Designing a minibinder against a NadR/Ttd14 AAA domain

A tyrosine, set on a target helix between a lysine and a short run of small and greasy residues, lies against the middle helix of the starting binder. The target is the NadR/Ttd14 AAA domain-containing protein of Rubricoccus marinus, and the binder has 64 residues. Every structure here is predicted, and every outcome is inferred from those structures, with nothing measured.

Target sequence: MPSVDRRDTNWCLITGTTSSGKTTLCESLSGRGAMVTPEVTRLLFSSLMERGVTRERLEANDHEVRNLVLDHVLLLHERLAAASSATIFFDRGLIDQFAFFGISGIADSSRIVREATTVRYQHVFVLEPLQFVPDGIRTEDPERRRRLHDLILKYSEALGYDPILVPALAPDDRVEFVLRAMGQLRPTGSHQRVADAVDAMRRSVESLDPRSILRLGCPTSS

Starting binder: MSDFSDMSDDEFDDFIEDFMTRGLPDNDGDSPSPDELYELIKRLQERALRRNGLSMDEYRRRRR

At the start, the binder's first helix covers target F45, M49 and F100. Its second lies along that tyrosine, target Y155, and nearby A158 and L159, while its third meets target R6, R120 and G160. Each step mutates the binder and is compared with the current lead, initially this starting design.

Step 1, L37A, gives a poorer predicted binder. Binder L37, in the second helix, rests on target Y155, and with alanine no reliable pose emerges. A methyl group is probably too short to cover the ring. The mutation is dropped.

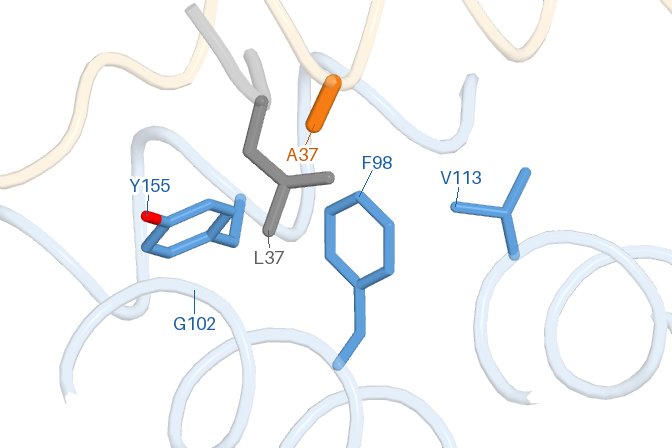
L37A near target F98, G102, V113 and Y155, with the old side chain gray, the new one orange and target residues blue. In every panel, a dashed line is a polar contact in that particular model; the text counts only contacts that most of the models share.

Step 2, E17D+F19R, is a large predicted loss and is discarded. In the first helix, binder E17 hydrogen-bonds to target T18, and binder F19 nestles among target F45, L58 and V65. The variant has no dependable pose. Shortening the acid or putting a charge among hydrophobic groups could each be responsible.

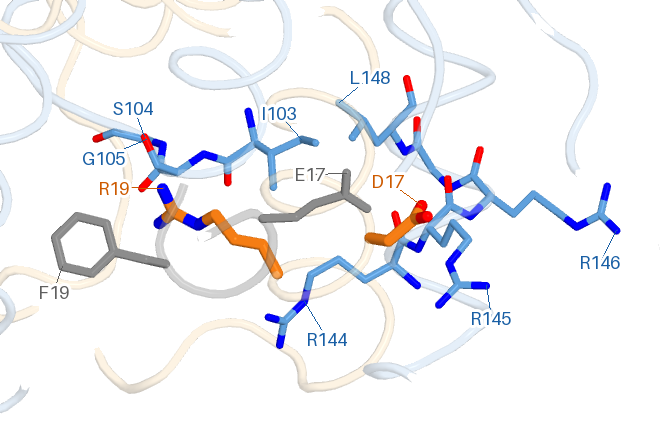
E17D+F19R laid onto the earlier pose, near target I103, S104, R144 and L148.

Step 3, D18A+T21E+R60F, also makes a much poorer predicted binder, so the lead stands. Binder D18 and R60 form salt bridges with target R144 and D162, and binder T21 sits against target F100, I103 and L148. The mutations remove both charge pairs and bring an acid to a greasy patch, and the complex can no longer be modelled with confidence.

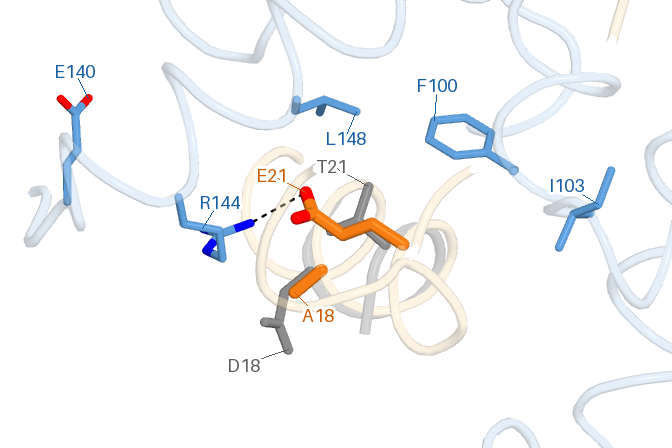
D18A and T21E near target F100, I103, R144 and L148.

Step 4, M20I+L40F, brings a predicted loss and is not kept. Binder M20 reaches target T41, F45, V69 and F100, whereas the branched isoleucine finds only target M1. In the second helix, binder F40 leans on target V113, which leucine only grazed. That added contact may not make up for the first helix's lost packing.

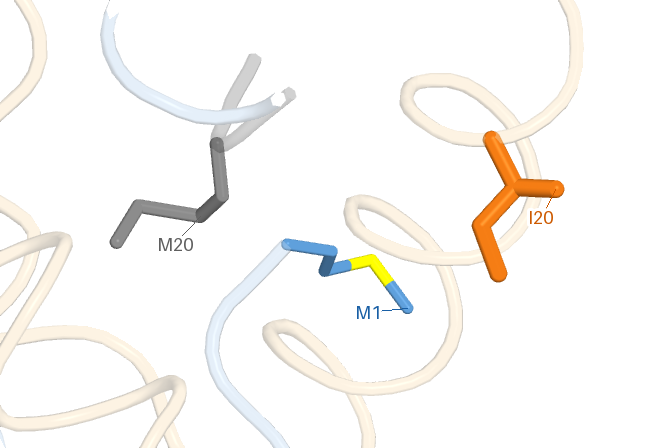
M20I near target M1, with the old binder laid onto the new pose.

Step 5, F4H+T21A+A48N+Y59N, is rejected as a large predicted loss. It replaces the binder ring on target M49, trims binder T21, makes a marginal contact with target V4 polar, and removes the third-helix tyrosine that hydrogen-bonds to target R6 and R120. No trustworthy pose remains, and blame cannot be divided.

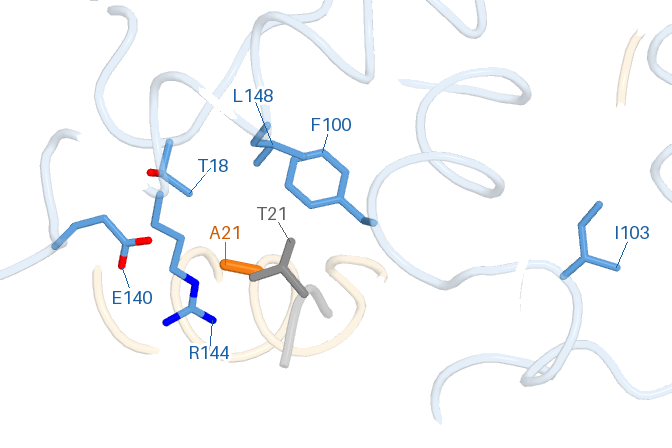
T21A near target F100, I103, R144 and L148.

Step 6, F15L+E17Q+S33D+L37M, yields a much poorer predicted binder and is set aside. Binder F15 lies on target F45 and M49, while binder S33, in a loop, has no lasting partner. Binder E17 and L37, which meet target T18 and Y155, also change. Conservative as most of these swaps look, the variant has no convincing pose.

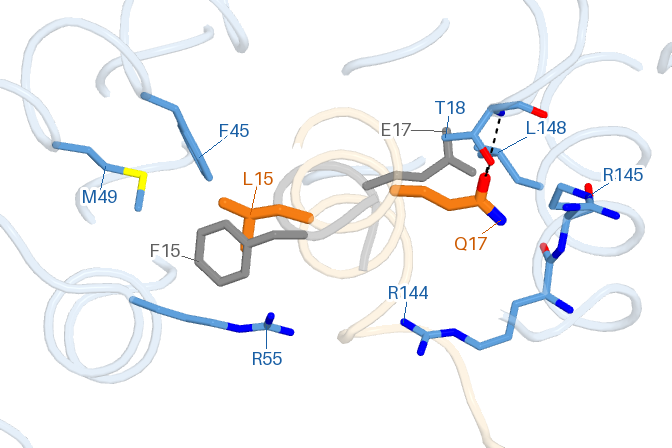
F15L and E17Q near target T18, F45, M49 and L148.

Step 7, I16V, is a predicted gain and becomes the current lead. Binder I16 contacts target T41, R42 and F45, but the valine merely brushes target M1, and the pose shifts. Binder F4 and F12 lose their hold around target F45 and M49, while binder F19 moves onto target S110, V113 and R114. The benefit seems to come from relocating the first helix, though the contacts do not show why one methyl group triggers it.

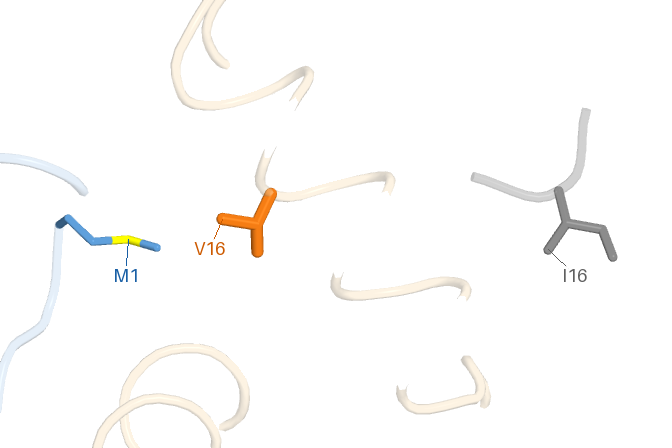
I16V near target M1, with the old binder laid onto the new pose.

Step 8, I41F+L44V+Y59Q+R60W, produces a large predicted loss and is dropped. In a different pose, binder F41 keeps target L159 but trades F98 for V113 and T117, and binder V44 moves from the target's N-terminus to V113. Binder Q59 and W60 find no stable partners, giving up bonds to target R6, R120, E157 and D162. Losing this third-helix anchor is a plausible cause.

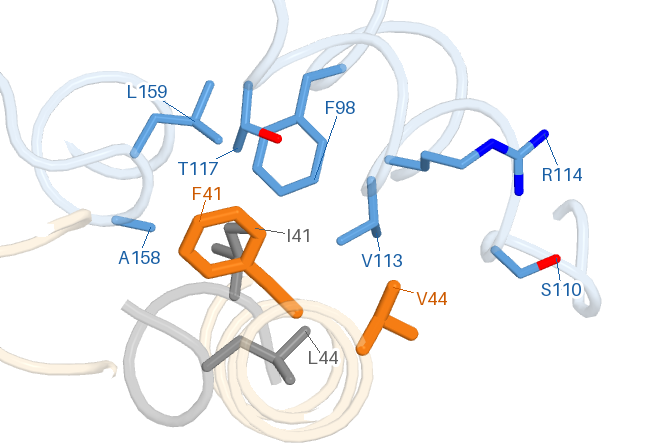
I41F and L44V near target F98, V113, T117 and L159.

Step 9, D18E+F19I, is a better predicted binder, and both mutations carry forward. Binder position 18 has no persistent contact before or after. Binder I19 keeps target S110 and V113 but releases R114, while binder M20 picks up target V113 and R114 and binder L37 reaches target I112. A smaller hydrophobic side chain may let its neighbours settle closer.

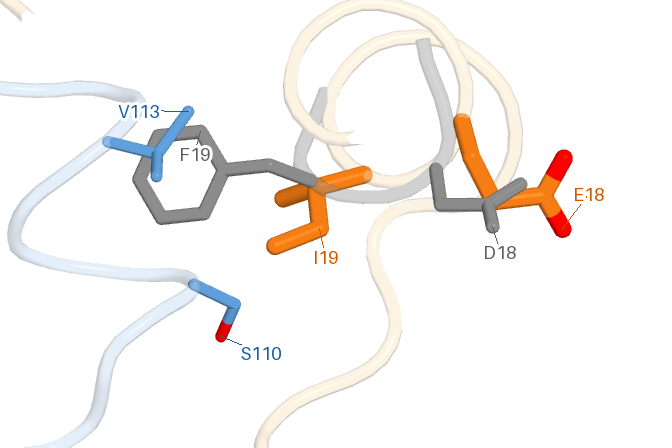
D18E+F19I near target S110 and V113, with the old binder laid onto the new pose.

Step 10, L24G+R63Y, comes out as a large predicted loss, leaving the lead unchanged. Glycine in the binder's loop loses the backbone hydrogen bond to target S110. Binder Y63 stays against target D8 and R120, exchanging arginine's bonds to target T9 and N10 for one to D8. The pose shifts and binder I19 leaves target V113, perhaps because the loop is now too flexible.

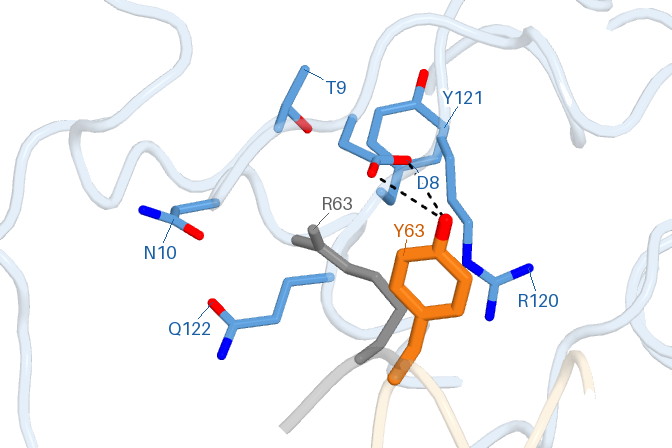
R63Y near target D8, T9, N10 and R120.

Step 11, S5R+F15M+P32L+R63Y, is a predicted gain and takes the lead. Binder R5 and M15 have no steady partners, though F15 had grazed target S109 and V113. Replacing proline frees a backbone NH, and binder L32 swaps packing on target A107 for a backbone hydrogen bond with G105. Binder D30 also pairs with target A107, consistent with better strand pairing. Binder Y63 again bonds to target D8 and removes a positive charge beside target R120. Its presence in both a gain and a loss suggests that the accompanying mutations matter.

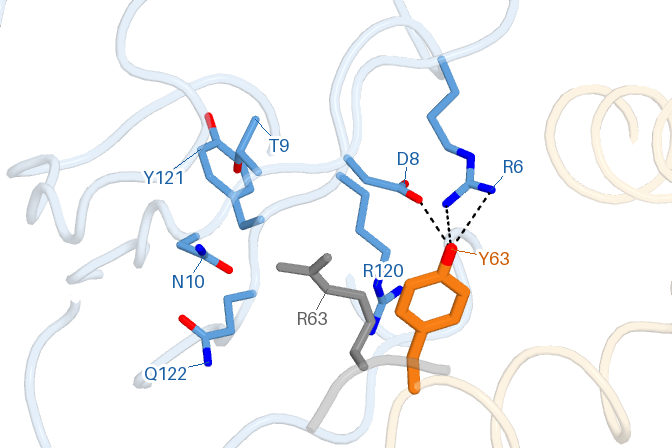
R63Y near target R6, D8, N10 and R120.

Step 12, N27F+D28P+G29E+L32R, leaves predicted binding about level, so the current lead stays. Binder F27 and P28 only skim the area around target D108, as their predecessors did. Binder E29 trades a backbone bond to target D108 for packing on H63 and I106 and a salt bridge with R215. Binder R32 keeps the bond to target G105 and adds one to S109. Lost bonds from binder Y38 and R60 to target E157 may offset these additions.

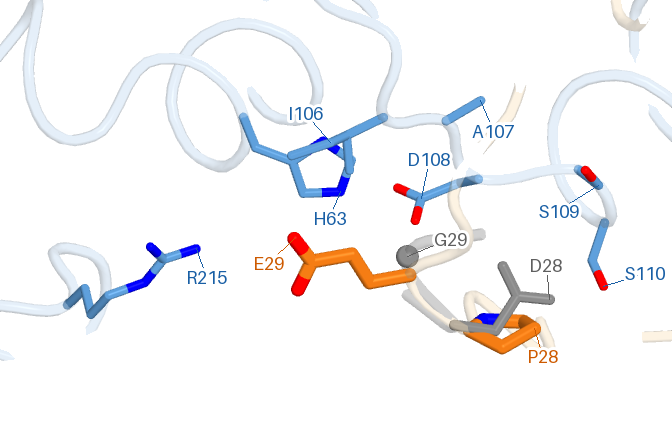
D28P and G29E near target H63, I106, D108 and R215.

Step 13, L44M, is a poorer predicted binder and is not retained. Leucine in the second helix covers target I112 and V113, whereas methionine keeps V113 and turns to target P2. The pose shifts and binder D30 loses its bonds to target A107 and S109, so the longer side chain may disturb the strand pairing.

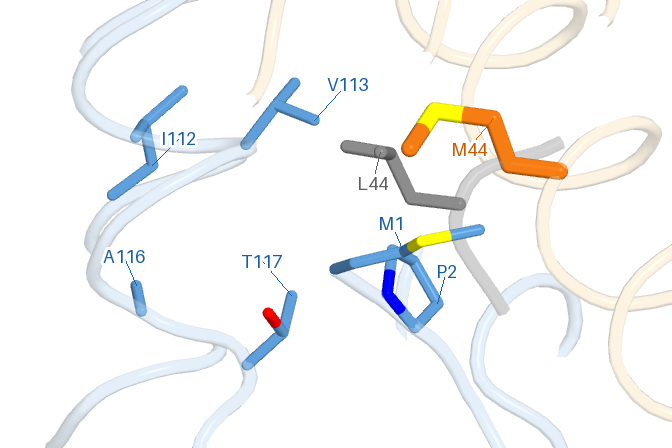
L44M near target P2, I112, V113 and T117.

Step 14, Y38H, causes a large predicted loss and is discarded. Binder Y38 spans target K154, Y155 and A158 and hydrogen-bonds to E157. Histidine contacts only target A158 and M1, in a different pose. The smaller, more polar ring probably cannot supply both the broad packing and the reach of tyrosine.

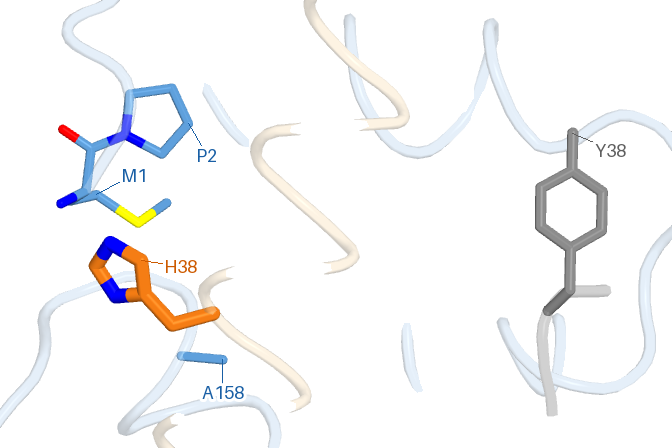
Y38H near target M1, P2 and A158, with the old binder laid onto the new pose.

Step 15, D26Y+D30G+L44A, gives a better predicted binder and becomes the lead. Binder Y26 exchanges a salt bridge with target R111 for a backbone hydrogen bond with S110. Binder G30 loses the bonds to target S109 but keeps its pairing with A107, which binder G29 now joins. Binder A44 only grazes target V113 and T117, while binder L40 comes onto V113. Smaller side chains may allow a closer fit, but no mutation is isolated.

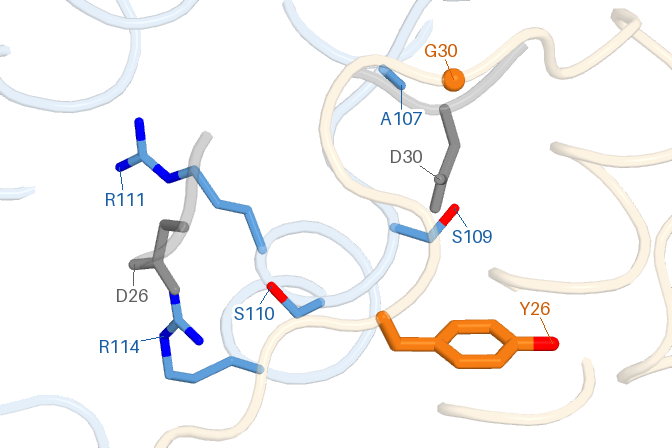
D26Y and D30G near target A107, S109, S110 and R111.

Step 16, D28H+K42S, is a large predicted loss and is dropped. Although close to the like charge of target D108, binder D28 hydrogen-bonds to target S109 and S110, and histidine holds no contact. Serine at binder position 42 barely reaches target A158, on which lysine rested. The pose shifts, and binder V16 and I19 leave target V113. Either mutation could contribute, and D28P was tolerated in an earlier combination.

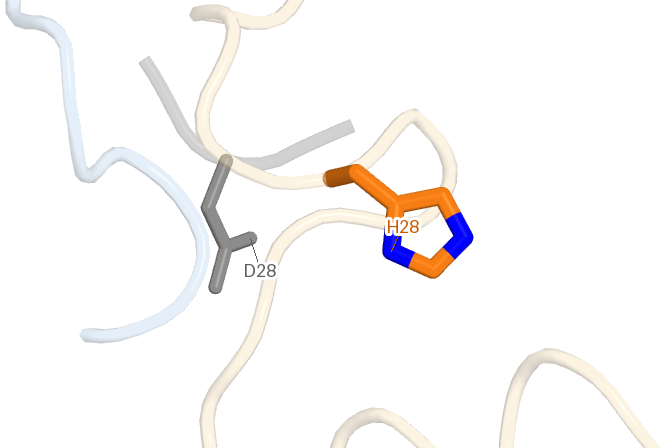
D28H, with the old binder laid onto the new pose and no target residue close enough to draw.

The best design is the lead from step 15, a far better predicted binder than the start, with a confidently modelled interface. It carries S5R+F15M+I16V+D18E+F19I+D26Y+D30G+P32L+L44A+R63Y.

Final binder: MSDFRDMSDDEFDDMVEEIMTRGLPYNDGGSLSPDELYELIKRAQERALRRNGLSMDEYRRRYR

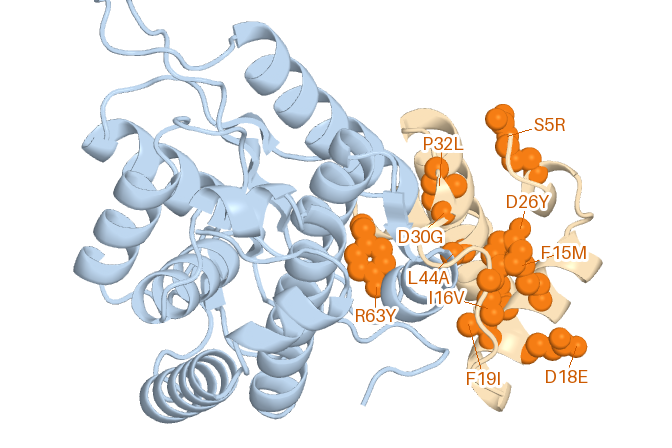
The whole final complex, with the target pale blue, the binder pale orange and side chains that differ from the start as orange spheres.

The predictions favor a hydrophobic second helix over target F98, F101, I112, Y155, A158 and L159, with leucine at binder position 37, tyrosine at 38 and isoleucine at 41. The first two have direct support from single mutations. They also favor aliphatic residues at binder positions 16, 19 and 20 against target V113 and R114, and a loop and strand at binder positions 26 to 32 whose backbone pairs with target G105, A107 and S110. In the best design, binder Y59, R60 and Y63 add rings and polar bonds at target R120, E157 and D8.

The mutations to avoid, as modelled, are alanine at binder position 37, histidine at 38 and methionine at 44. Glycine at 24, replacing 59 and 60 together, and D28H+K42S also call for caution, although that evidence comes only from combinations.